Nanobody substitutions against an ABM domain-containing protein

The nanobody covered a stretch of beta strands on an ABM domain-containing protein, along with a neighboring loop and the side of a helix. This surface mixes aromatic rings with polar and charged side chains. All structures and outcomes here were computed, and binding was never measured.

Target sequence: MPKIILEGHIVVAGGDLPAVTSALPTHIQLTRQEAGCLCFEVTQNPNAENIFFVYEEFIDRAAFEKHQRRLRSSDWGRATANVQRHYQVREVH

Starting nanobody: QLQLVESGGGLVQAGGSMRLSCAASRNIYPLTVGWHRQAPGKQRELVAKIILSYTFYADSVKGRFTISRDNTKNTVYLQMNSLKVEDTAVYYCAAKTYAESKTYWGQGTQVTVSS

Numbering is sequential along each chain and follows no antibody scheme. Every substitution was made in the binder, on the running best, which was initially the starting design.

Trial 1. F56Q, in CDR2, was inferior by the score. The phenylalanine had rested against target F53 and the target loop of N45, P46 and N47. The variant could not be placed reliably, perhaps because a flexible amide cannot cover that patch as a ring does.

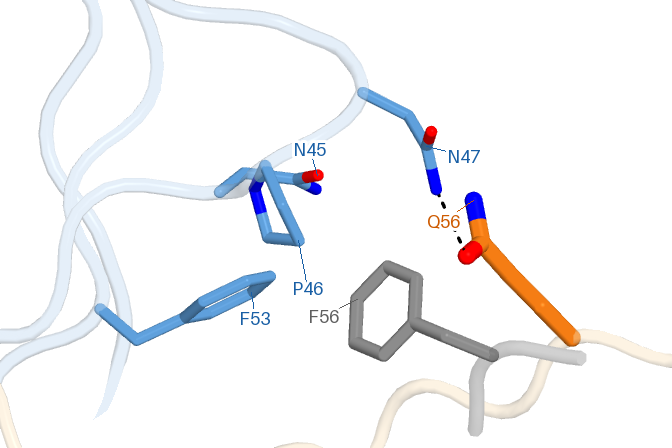
F56Q, with the old side chain in gray, the new in orange, and target N45, P46, N47 and F53 in blue. Here and below, any dashes link polar atoms that lie close in one sampled model; the discussion ignores those that don't recur across predictions.

Trial 2. Y29R, in CDR1, was strongly disfavored by the calculation. Tyrosine had lain against target E7 and Y55 and hydrogen-bonded to E7. Arginine might have paired with that glutamate, but no dependable pose emerged, suggesting that charge could not replace the ring's fit.

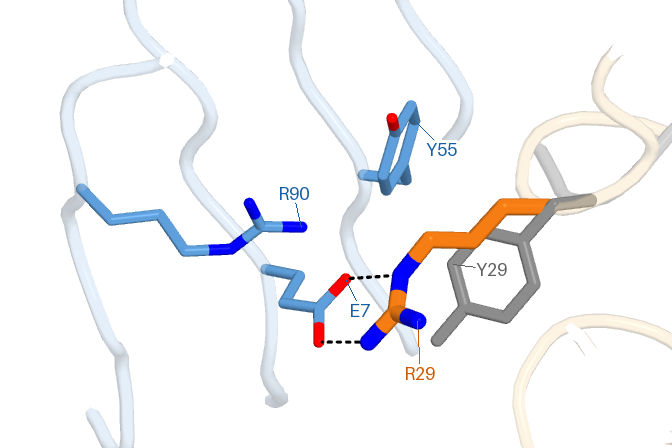
Y29R beside target E7, Y55 and R90.

Trial 3. Y29F proved inferior by the score. Phenylalanine kept the ring but lacked the hydroxyl for bonding to target E7, and the binder's placement became uncertain. The ring alone was apparently insufficient.

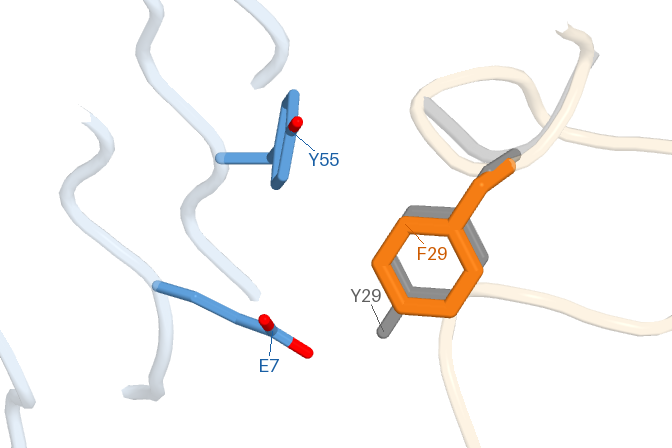
Y29F beside target E7 and Y55.

Trial 4. L52H, in CDR2, was disfavored by the calculation. Leucine had packed against target Y55, whereas histidine gave no trustworthy complex. A polar ring may be harder to bury there than an aliphatic side chain.

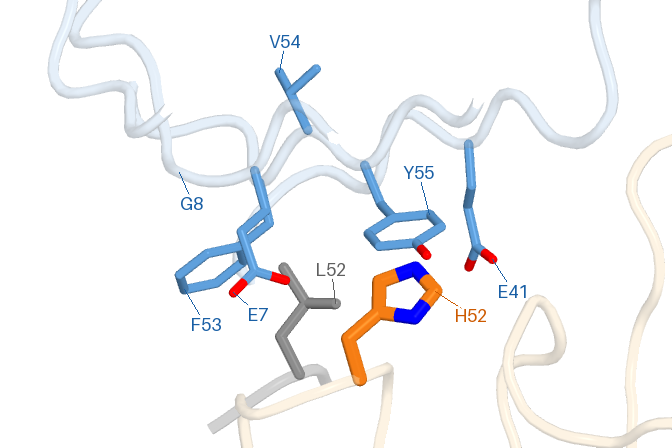
L52H with target E7, E41, F53 and Y55.

Trial 5. With I51L, also in CDR2, the design was inferior by the score. Isoleucine had touched target T43 and F53, and its isomer left the pose in doubt. Since both are hydrophobic, the position of the branch probably mattered.

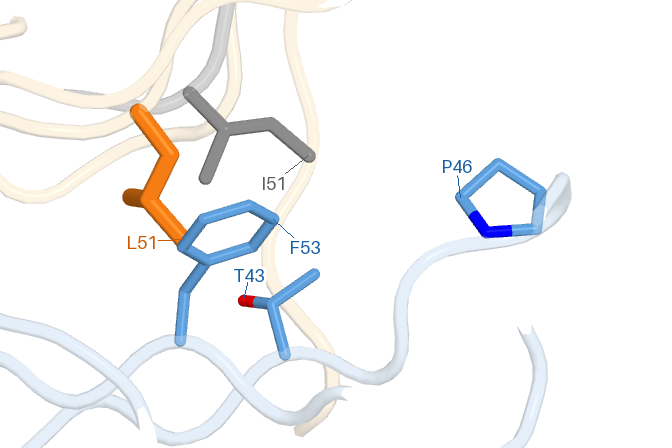
I51L near target T43, P46 and F53.

Trial 6. Y98P, in CDR3, was disfavored by the calculation. The tyrosine had leaned on target L24 and I28 while its backbone hydrogen-bonded to target E41. Proline lacks both the aromatic ring and a backbone NH, which may explain why the variant found no clear placement.

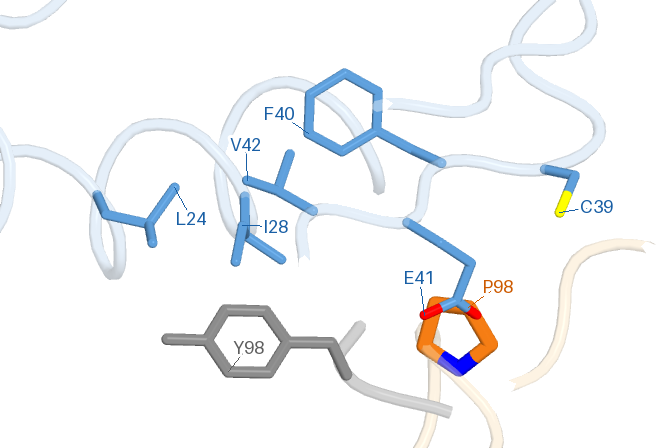
Y98P laid onto the earlier pose, with target L24, I28 and E41.

Trial 7. Together, P30W, L31R and T32Y in CDR1 and Y54W in CDR2 were inferior by the score. Binder P30 had contacted target C39 and Y55, and binder Y54 target F53, while the other two only grazed target E41 and T43. The added bulk may have crowded the interface, but the pose was unreliable and no substitution could be singled out.

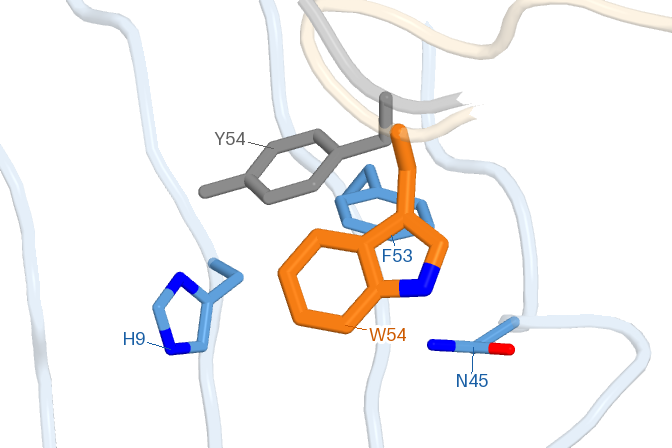
Y54W laid onto the earlier pose, with target H9, N45 and F53.

Trial 8. L52I in CDR2, with T97R, Y98S and A99G in CDR3, was favored by the calculation, and all four were carried forward. Binder R97 replaced a hydrogen bond to target E41 with a salt bridge, despite approaching the like-charged target R32. Binder S98 gave up packing against target L24 and I28 but hydrogen-bonded to target R32, E41 and the V42 backbone, plausibly because its small size let it sit close to the strand. Binder G99 lost alanine's contacts with target R32, and binder I52 touched target E7 as well as Y55. The gain belonged to the set as a whole.

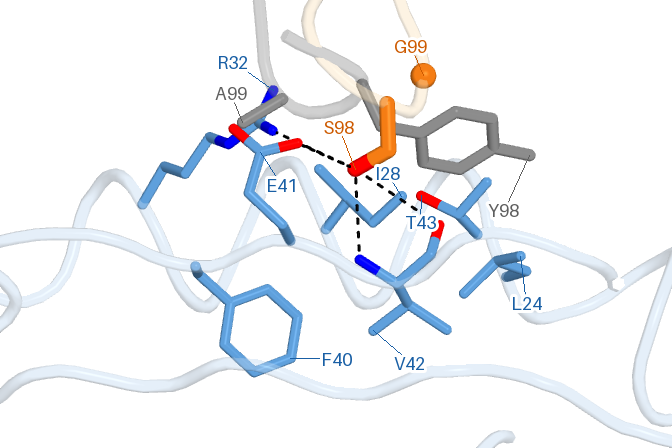
Y98S and A99G with target L24, I28, R32, E41 and V42.

Trial 9. The combination of Y29L, P30R, I52L and S98T was far inferior by the score. It removed the tyrosine bonded to target E7, changed two other residues touching target Y55, and added a methyl group beside target E41 and V42. Without a credible pose, these effects could not be separated.

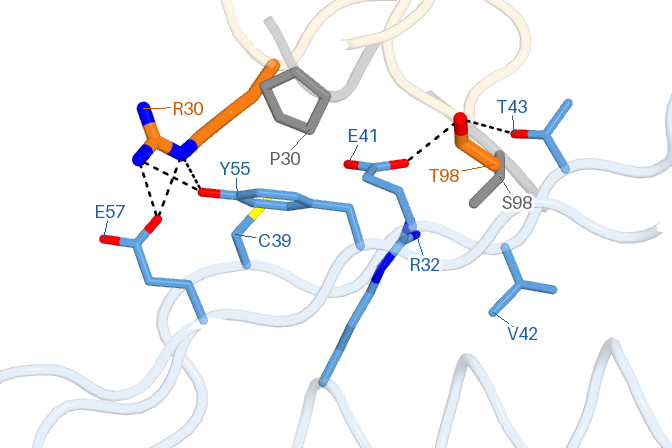
S98T and P30R with target R32, C39, E41, V42 and Y55.

Trial 10. P30I was disfavored by the calculation. Isoleucine met target C39, E41 and Y55 just as proline had, but neighboring binder Y29 stopped packing against target E7. Proline's rigidity may have helped position that tyrosine.

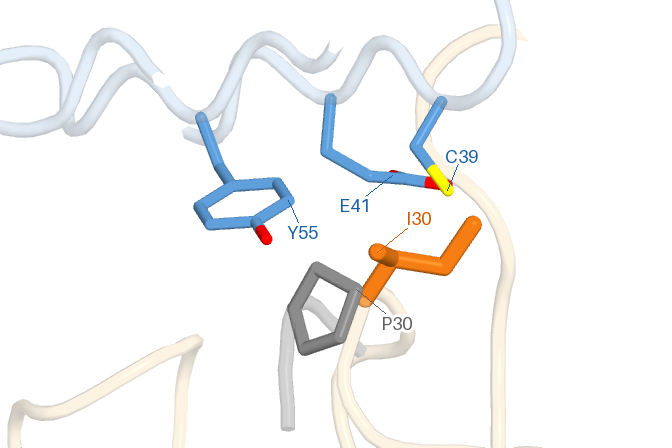
P30I beside target C39, E41 and Y55.

Trial 11. Y29F, T32Y, I51L and R97M, spread over all three CDRs, were heavily disfavored by the calculation. The groups that bonded to target E7 and paired with target E41 were gone, and no reliable complex resulted. Y29F and I51L had each been inferior alone, so several penalties may have accumulated.

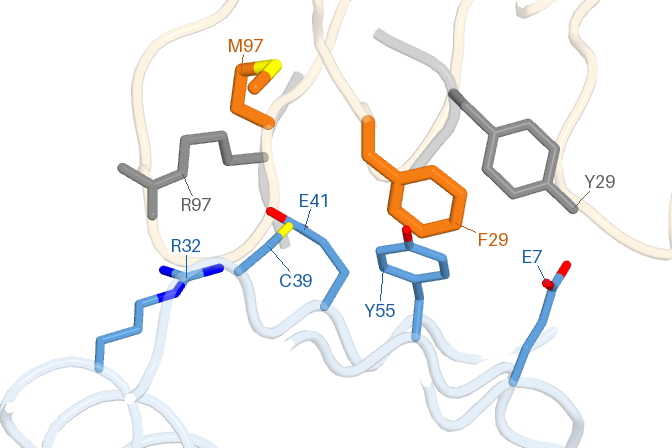
Y29F and R97M laid onto the earlier pose, with target E7, R32, E41 and Y55.

Trial 12. S98R left the design far inferior by the score. Serine had fitted closely among target R32, E41 and V42, whereas the arginine variant had no convincing placement. A long cation probably suited neither the space nor the nearby charge of target R32.

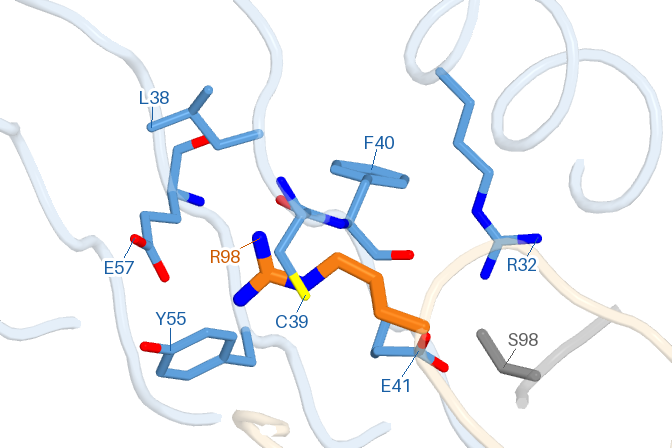
S98R laid onto the earlier pose, with target R32, C39, F40 and E41.

Trial 13. R97A was inferior by the score. Alanine only brushed target R32 and E41, removing both the possible repulsion and the salt bridge. This suggested that pairing with E41 outweighed the cost of approaching R32.

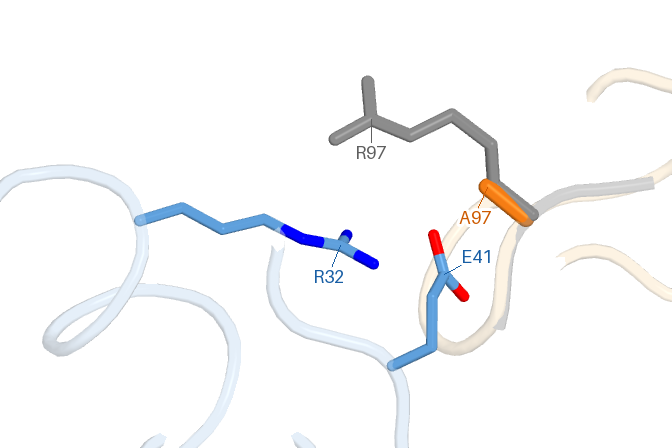
R97A near target R32 and E41.

Trial 14. Y54Q, in CDR2, was superior by the score and joined the running best. Glutamine lay against target F53 as tyrosine had, while binder P30 lost its contact with target C39. These contacts did not explain the gain.

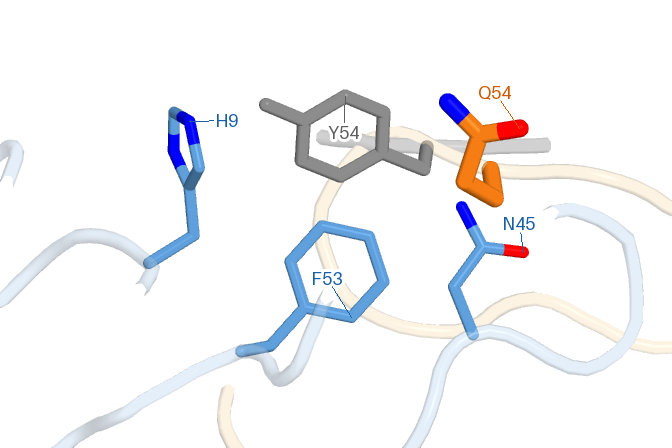
Y54Q with target H9, N45 and F53.

Trial 15. I52L, a return to the starting residue, was strongly favored by the calculation and was kept. Isoleucine had by then been resting on target F53, and leucine reached target Y55 instead. Binder F56 gained packing against target N45 and F53, and binder P30 regained target C39, although binder P30 and L31 eased off target E41. Leucine's shape may have seated the surrounding loops better. The same substitution had been part of trial 9, a reminder that a group's outcome says little about each member.

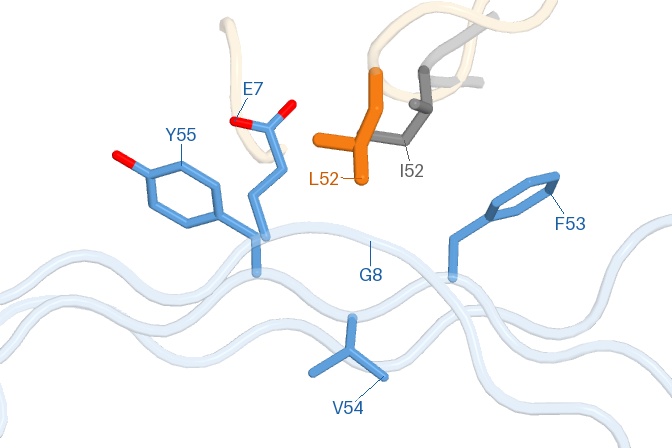
I52L with target E7, F53 and Y55.

Trial 16. L31N, in CDR1, came out about level by the score and was not retained. Both residues merely skimmed target E41, as expected of a peripheral position. New packing between binder R97 and target R32 brought no evident benefit.

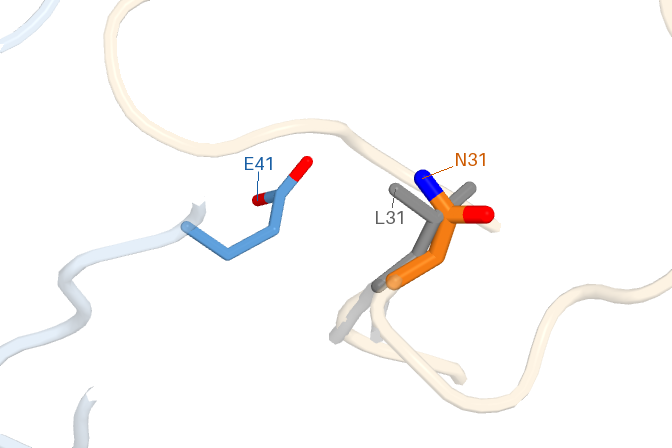
L31N near target E41.

Trial 17. P30Y, Q54I, F56H and S98L together were far inferior by the score. The binder adopted a different pose: its Y30 met target F53, its I54 moved to target C39, E41 and Y55, and its H56 had no stable partner. Binder L98 lay against target E7, G8 and F53, without serine's hydrogen bonds. The new packing apparently did not make up for the old interface.

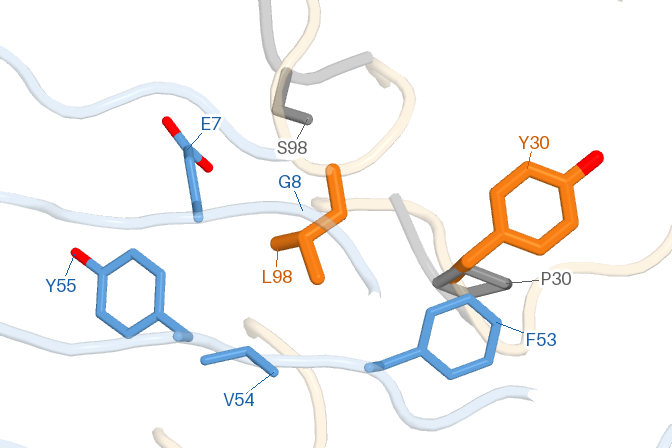
S98L and P30Y with target E7, G8, F53 and Y55, the old binder laid onto the new pose.

Trial 18. I51S was sharply disfavored by the calculation. Isoleucine had spanned target T43, P46 and F53, but serine made no lasting contact. The pose shifted, and binder L52, Q54 and F56 lost target Y55, F53 and N45, respectively. New contacts, including a hydrogen bond from binder N27 to target E57, did not compensate. The isoleucine probably anchored CDR2.

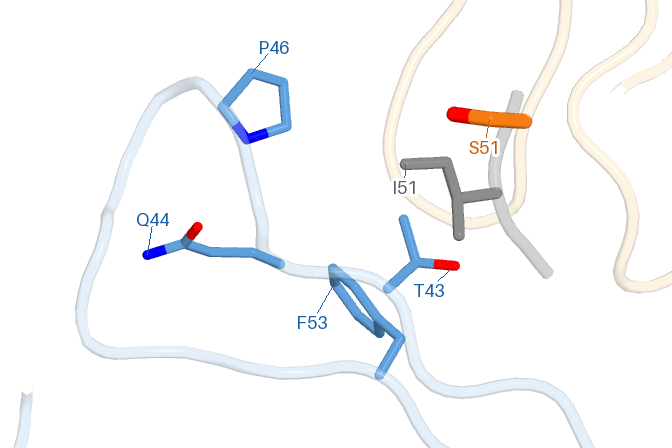
I51S with target T43, Q44, P46 and F53.

The overall best came from trial 15. It carried Y54Q, T97R, Y98S and A99G, had a confidently modelled interface, and was far superior to the start by the score.

Final nanobody: QLQLVESGGGLVQAGGSMRLSCAASRNIYPLTVGWHRQAPGKQRELVAKIILSQTFYADSVKGRFTISRDNTKNTVYLQMNSLKVEDTAVYYCAAKRSGESKTYWGQGTQVTVSS

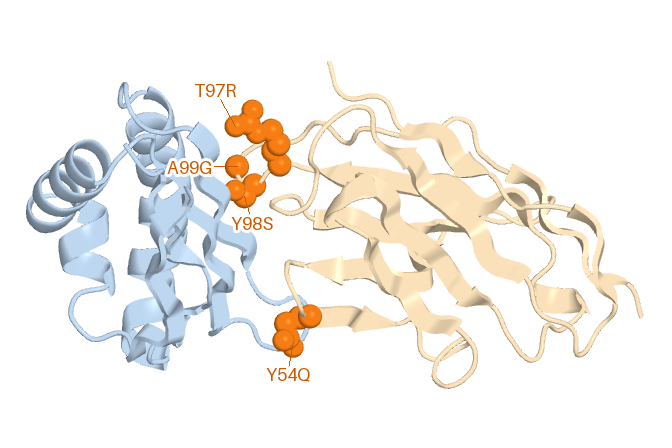
The final complex, with the target pale blue, the binder pale orange, and side chains that differ from the start as orange spheres.

Against this target, the predictions favored closely fitted packing beside a polar network. In the binder's CDR2, that meant beta-branched, hydrophobic I51 and aromatic F56 around target F53 and the adjacent loop, leucine at 52 against target Y55, and glutamine over tyrosine at 54. In CDR1, it meant Y29, with its hydroxyl for target E7, next to rigid P30. In CDR3, it meant positive R97 for target E41 and small, hydrogen-bonding S98 for target R32, E41 and V42, while binder E100 formed a salt bridge with target R32. The predictions argued against polar replacements at binder 51, 52 and 56, arginine or proline at 98, and treating leucine and isoleucine as interchangeable.